The starting design was a 73-residue minibinder of three helices, set against a helix-turn-helix transcriptional regulator from Methylococcaceae, or possibly one domain of it. Every structure and outcome here was predicted by computation, and none was tested experimentally.

Target: MAITNSILPAAIDSLVRLPIVKQATGKSRTTIYRDIEKGLMTRPVKIGGDRSAWPQSEIVAINQARVAGKSDNEIKALVVSLEVARVAQ

Starting design: SEARRKRMLKAINRFIKKFSIEELRAQIKNVKGMLAAALKPGGSSKAHKKKLRIYRKIIKEAKKLLAEKLAAQ

Folding the sequences together gives this model.
């Protein structure tokens, strides 16, 4: 299969901490953690000590889905796929 | 890696337990779509097979929860 568009615009998948996630989503810390409990956002990964972060690509994917007007059910499905992708490798 | 998989599955099961009947139907449909899309590649890598098993397990649990909620109506 020749996929000329398989090379997406390169964003090195960084880990972003809560302040960046707050800026990117426009949401408070409380709302972010409530969204995690509802399945509307992926869980953070531990990056050493008590520090937590999210893969930037996951935050971008969720934001893009919201900008596109996806329903909460569609967002919850996206979050499942993102969580699965983390552990399938 | 198995520990990460178990933690991920527990987390998913925890939040889908709180879903309504309508939300569970939507999630089953969506995860079935993800499973179908994953079946289309010709690859048979270990990572690919793990993904298929995970999707099947999520579908099975979601169907169980849906049946329980329907029985409680």
């Amino acid at each position: 299969m020749a996929i000329t568009n398989s090379i997406l615009p390169a964003a090195i998948d960084s880990l972003v901490r809560l302040p960046i996630v707050k800026q990117a989503t426009g949401k408070s810390r409380t709302t972010i953690y409530r969204d995690i409990e509802k399945g509307l956002m992926t869980r953070p990964v531990k990056i050493g000590g008590d520090r937590s972060a999210w893969p930037q690509s996951e935050i971008v994917a969720i934001n893009q889905a919201r900008v596109a007007g996806k329903s909460d059910n569609e967002i919850k499905a996206l979050v499942v796929s993102l969580e699965v992708a983390r552990v399938a490798q | 890696s198995e520990a990460r998989r178990k933690r991920m599955l527990k987390a998913i099961n925890r939040f889908i337990k709180k879903f309504s009947i309508e939300e569970l139907r939507a999630q089953i449909k969506n995860v079935k779509g993800m499973l179908a899309a994953a079946l289309k590649p010709g690859g048979s890598s270990k990572a690919h097979k793990k993904k298929l098993r995970i999707y099947r397990k999520i579908i099975k649990e979601a169907k169980k929860l849906l049946a329980e909620k329907l029985a409680a109506q």

The binder lay mainly along the target helix running from N73 to A88. At one end, the binder's loop residue F19 and helix 2 met target N73, K76, A77 and S81. At the other, helix 3 covered target V84 and A88. Helix 1 ran alongside, touching target V80, E83 and V87 and reaching over to G39 and R43.

## Mutant 1: F19L

With F19L, the binder was predicted to bind far worse. F19, in the loop after helix 1, had rested against target K76, and the leucine mutant could not be placed with confidence. A flat ring may cover the hydrocarbon stem of a lysine better than a smaller, branched side chain does.

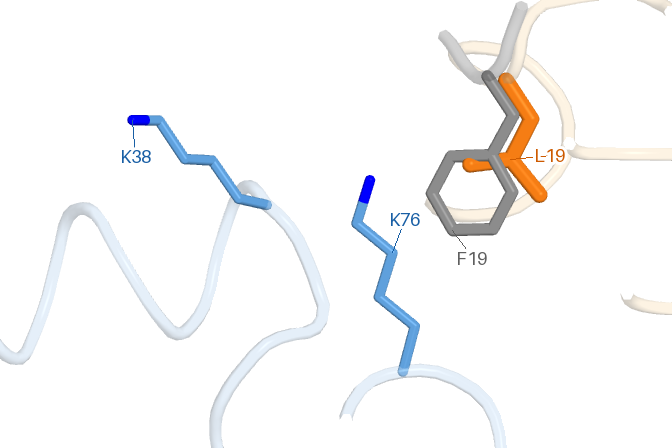
F19L near target K38 and K76, with the old side chain in gray, the new one in orange and target residues in blue. The close-ups each come from a single predicted structure, whose polar contacts are dashed; the discussion ignores those that don't recur across predictions.

## Mutant 2: V31R

V31R came out far behind in the prediction. The valine, on helix 2, had only grazed target V80, and no reliable binding position emerged with arginine. A long, charged side chain was probably hard to accommodate beside that nonpolar surface.

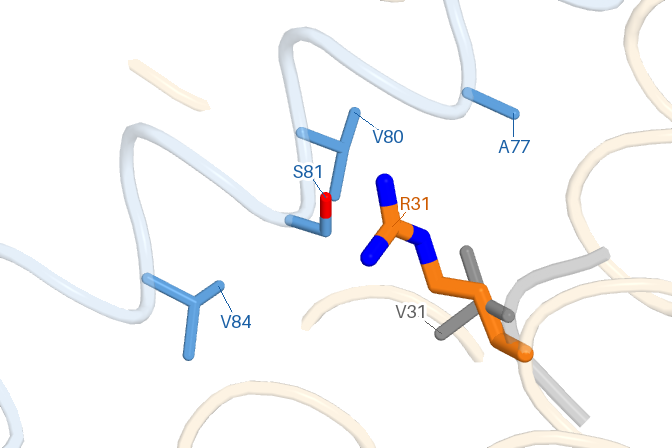
V31R laid onto the earlier pose, with target A77, V80, S81 and V84.

## Mutant 3: E23H

The helix 2 mutation E23H was predicted to bind much worse. E23 had lain against target N73 and formed a salt bridge with K76. The mutant's placement was uncertain, so the loss of charge could not be separated from the arrival of a bulky ring.

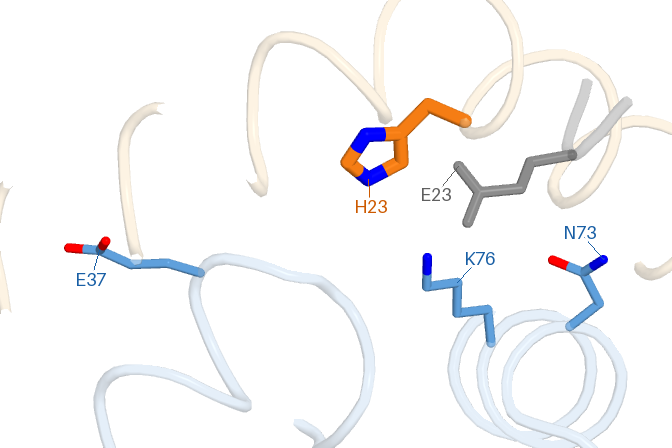
E23H laid onto the earlier pose, with target E37, N73 and K76.

## Mutant 4: Y55F

Y55F came out behind the starting design in the prediction. Y55, on helix 3, had leaned on target V84. Phenylalanine kept the ring and removed only the hydroxyl, yet the complex became uncertain, which that nonpolar contact did not explain.

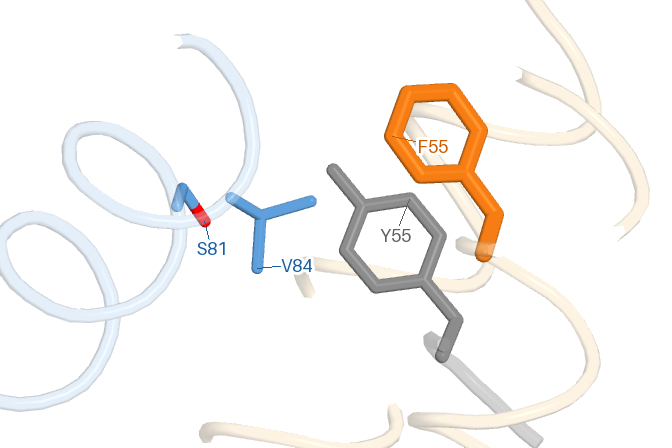
Y55F beside target S81 and V84.

## Mutant 5: M8Q and H48Y

Together, M8Q and H48Y were predicted to bind far worse. M8, on helix 1, had touched target E83 and V87, while H48, on helix 3, had no consistent partner on the target. Putting a polar amide beside V87 may have been costly, but the mutant had no dependable pose and neither mutation was tried alone.

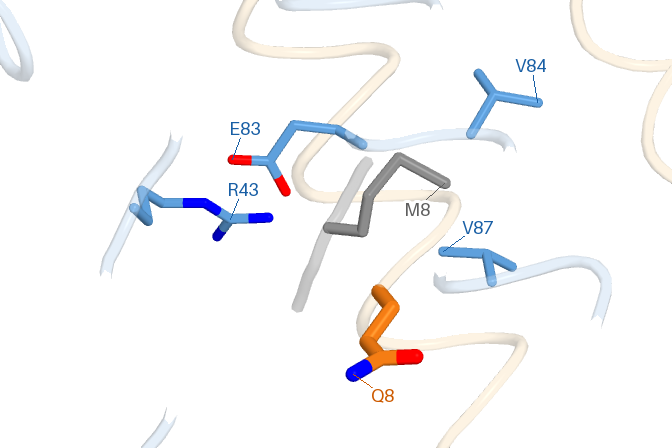
M8Q with target R43, E83, V84 and V87.

## Mutant 6: F15R

F15R was predicted to bind better. On helix 1, phenylalanine had sat against target G39 and V80. Arginine instead formed a salt bridge with target E83, and binder I54 gained a contact with target V87. The new charge was also close to target R43, but pairing with the acid apparently outweighed that repulsion. This became the best design so far, and F15R was carried forward.

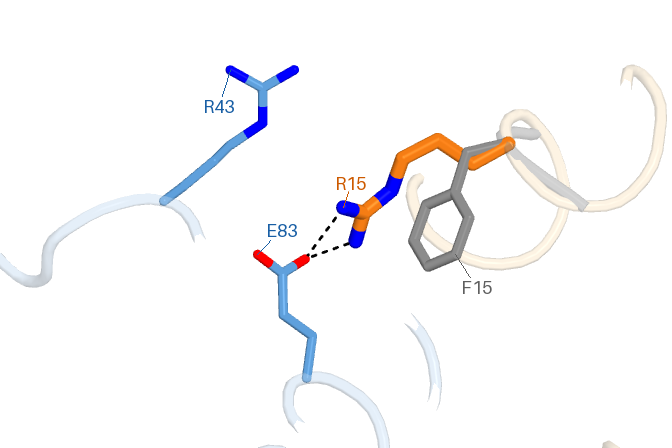
F15R with target R43 and E83, the old binder laid onto the new pose.

## Mutant 7: I16M and E23Y

Adding I16M and E23Y left the binder far behind the best design so far in the prediction. I16, on helix 1, had lightly brushed target V80, and E23 had engaged target N73 and K76. No trustworthy arrangement replaced these contacts. Alongside E23H, this suggested that rings fit poorly at position 23, although I16M could have contributed.

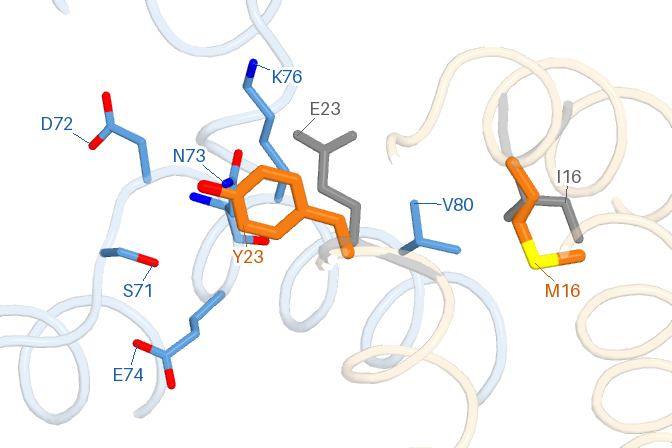
E23Y and I16M laid onto the earlier pose, with target S71, D72, N73, E74, K76 and V80.

## Mutant 8: K51R

The K51R mutant was predicted to bind worse. Lysine and arginine both touched target A88 from helix 3, and both carried a positive charge, so the contacts offered no explanation.

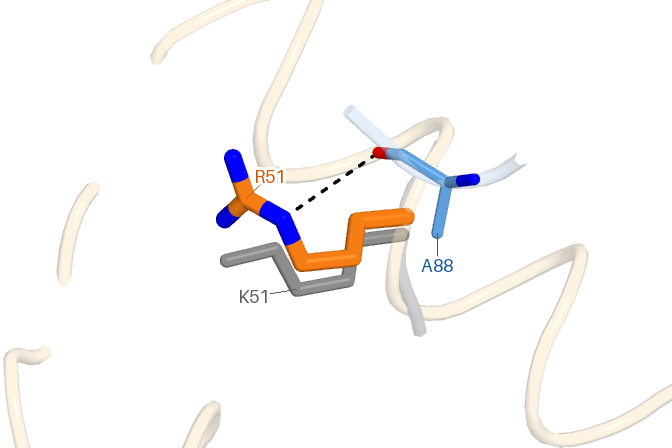
K51R beside target A88.

## Mutant 9: I58L

I58L came out behind in the prediction. Both side chains met target V84 from helix 3, but binder Q27 lost a hydrogen bond to target S81. Moving the branch point may have altered how the binder's helices settled together, with effects elsewhere in the interface.

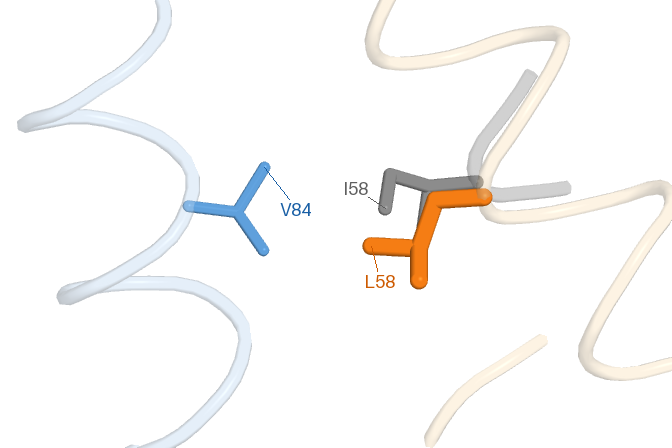
I58L beside target V84.

## Mutant 10: A26E and I54N

The pair A26E and I54N was predicted to bind much worse. On helix 2, A26 had just skimmed target A77; glutamate pressed against A77 and E74, bringing two negative charges together. On helix 3, I54 had covered target V87 and A88, whereas asparagine kept only A88. Charge repulsion, reduced nonpolar contact or both could have been responsible.

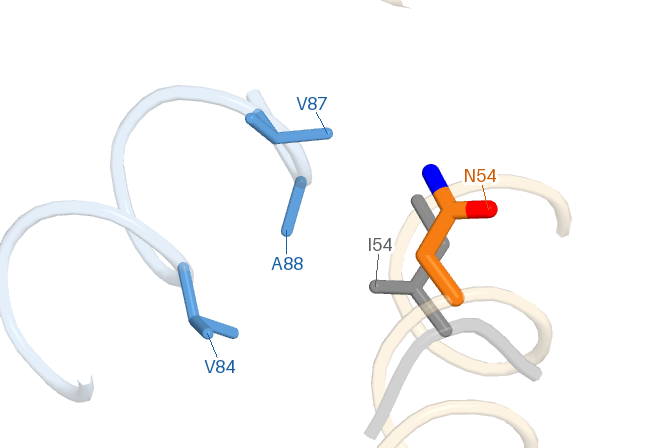
I54N with target V84, V87 and A88.

## Mutant 11: F19M

F19M fell far behind in the prediction. In the best design so far, the loop's phenylalanine lay over target A77 and V80, but methionine only grazed K76. Binder Q27 also lost its hydrogen bond to target S81, and binder I54 came away from target V87 and A88. The rigid ring seemed to steady the whole interface in a way that neither methionine nor leucine could.

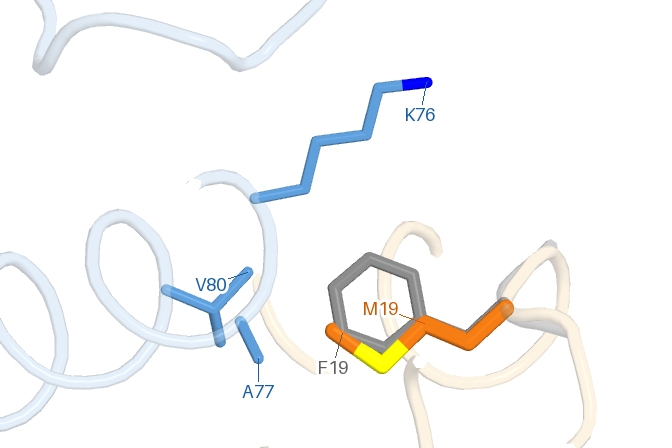
F19M with target K76, A77 and V80.

## Mutant 12: E23A and N30E

With E23A and N30E, both on helix 2, the binder was predicted to bind far better. A23 stayed against target N73 without the salt bridge to K76. Position 30 exchanged a hydrogen bond to target S81 for packing against L78 and S81. Nearby, binder A26 met target E74, and binder Q27 settled onto target A77 and hydrogen-bonded to its backbone. Binder F19 and I54 lost contact with target A77 and V87, respectively.

A small residue at 23 may have let the helix seat more snugly, consistent with the histidine and tyrosine results, but neither mutation was isolated. Both were carried forward.

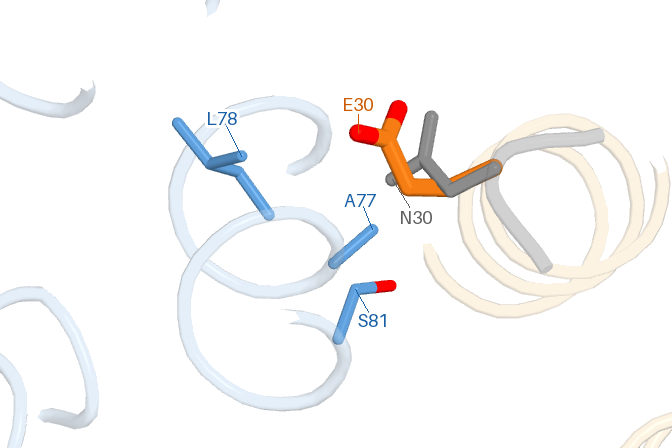
N30E with target A77, L78 and S81.

## Mutant 13: F19Y

F19Y was predicted to bind worse than the best design so far. Phenylalanine had touched target K76 and V80; tyrosine kept only K76, and the binder shifted. Binder A11, R15 and A26 picked up target R43, G39 and N73, respectively, while binder I12, I16 and A23 left target V84, V80 and N73. The added hydroxyl probably suited this largely nonpolar site poorly, even with the ring preserved.

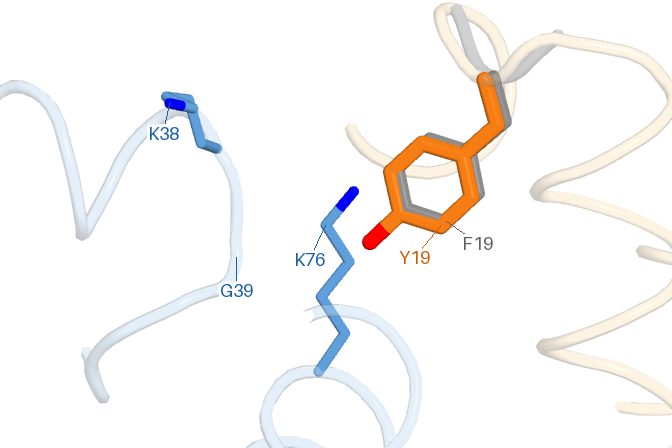
F19Y with target K38, G39 and K76, the old binder laid onto the new pose.

## Mutant 14: Q27L

Q27L came out ahead in the prediction. Glutamine, on helix 2, had hydrogen-bonded to target S81 and the backbone of A77. Leucine gave up both bonds but stayed against A77 and V80, while binder F19 regained target A77 and binder I54 regained target V87. Interface hydrogen bonds must repay the cost of stripping water from polar groups, so leucine may simply have been cheaper to bury on this patch. Q27L joined the best design so far.

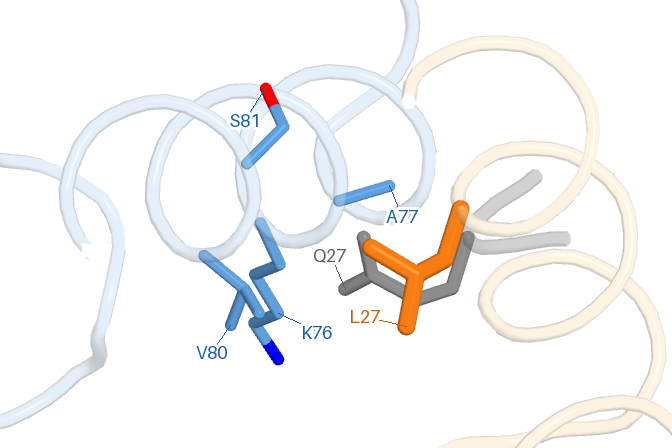
Q27L with target K76, A77, V80 and S81.

## Mutant 15: E22P

E22P came out about level in the prediction and was not kept. Glutamate had touched target N73 and hydrogen-bonded to it, while proline retained only the packing. Proline is often tolerated in the first turn of a helix, which may explain its neutrality at the start of helix 2.

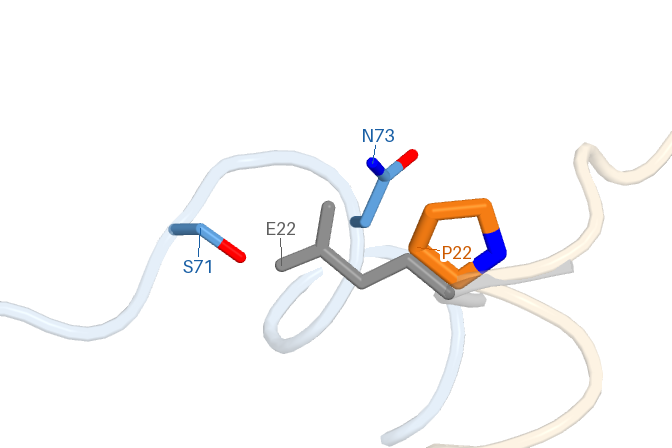
E22P with target S71 and N73.

## Mutant 16: E30D

The E30D mutant was predicted to bind about as well as the best design so far. E30 had rested on target L78, whereas the shorter aspartate only brushed A77, L78 and S81, and binder L27 gained a contact with target S81. Close packing from position 30 thus seemed dispensable. Glutamate stayed.

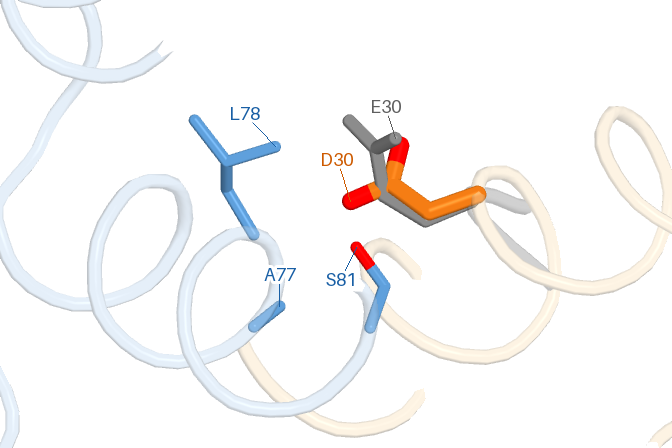
E30D with target A77, L78 and S81.

## Mutant 17: K51E

K51E left predicted binding essentially unchanged and was not carried forward. Glutamate touched target A88 just as lysine had. Since reversing the charge made little difference, the earlier loss with arginine perhaps reflected its bulkier tip.

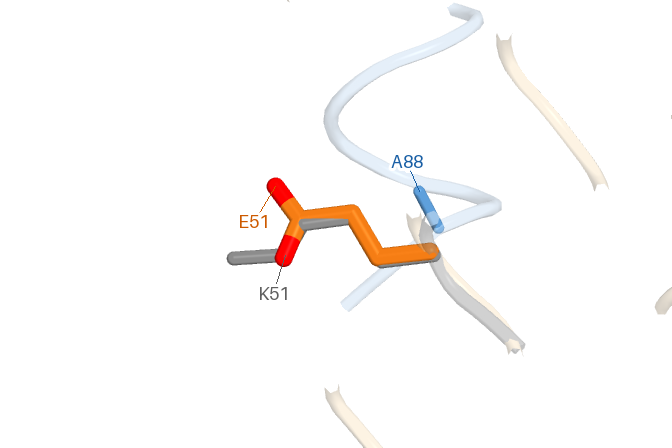
K51E beside target A88.

## The final design

The best design overall carried F15R, E23A, Q27L and N30E. It was predicted to bind far better than the start, with a confidently modelled interface.

Final design: SEARRKRMLKAINRRIKKFSIEALRALIKEVKGMLAAALKPGGSSKAHKKKLRIYRKIIKEAKKLLAEKLAAQ

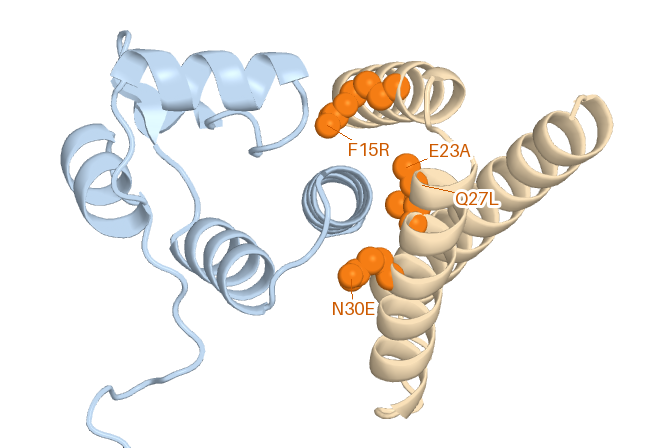
The final complex, with the target in pale blue, the binder in pale orange and side chains that differ from the start as orange spheres.

## What this target wants

The predictions favored a mostly nonpolar binder face along the target helix. Binder F19 and L27 covered target A77 and V80, with I16 also on V80. Binder I12, Y55 and I58 gathered around target V84, binder M34 met target S81 and A85, and binder M8, L9 and I54 lay against target V87. Phenylalanine beat every alternative tried at 19, and leucine beat glutamine at 27.

At the edges, the predictions favored arginine at binder position 15, paired with target E83, and a small alanine at 23 in combination with an acidic residue at 30. Binder positions 22, 30 and 51 allowed some variation.

They disfavored rings at binder position 23, arginine at 31 or 51, and even the conservative Y55F and I58L. Polar residues at binder positions 8 and 54, and an acid at 26 facing target E74, also looked best avoided, although that evidence came only from double mutants.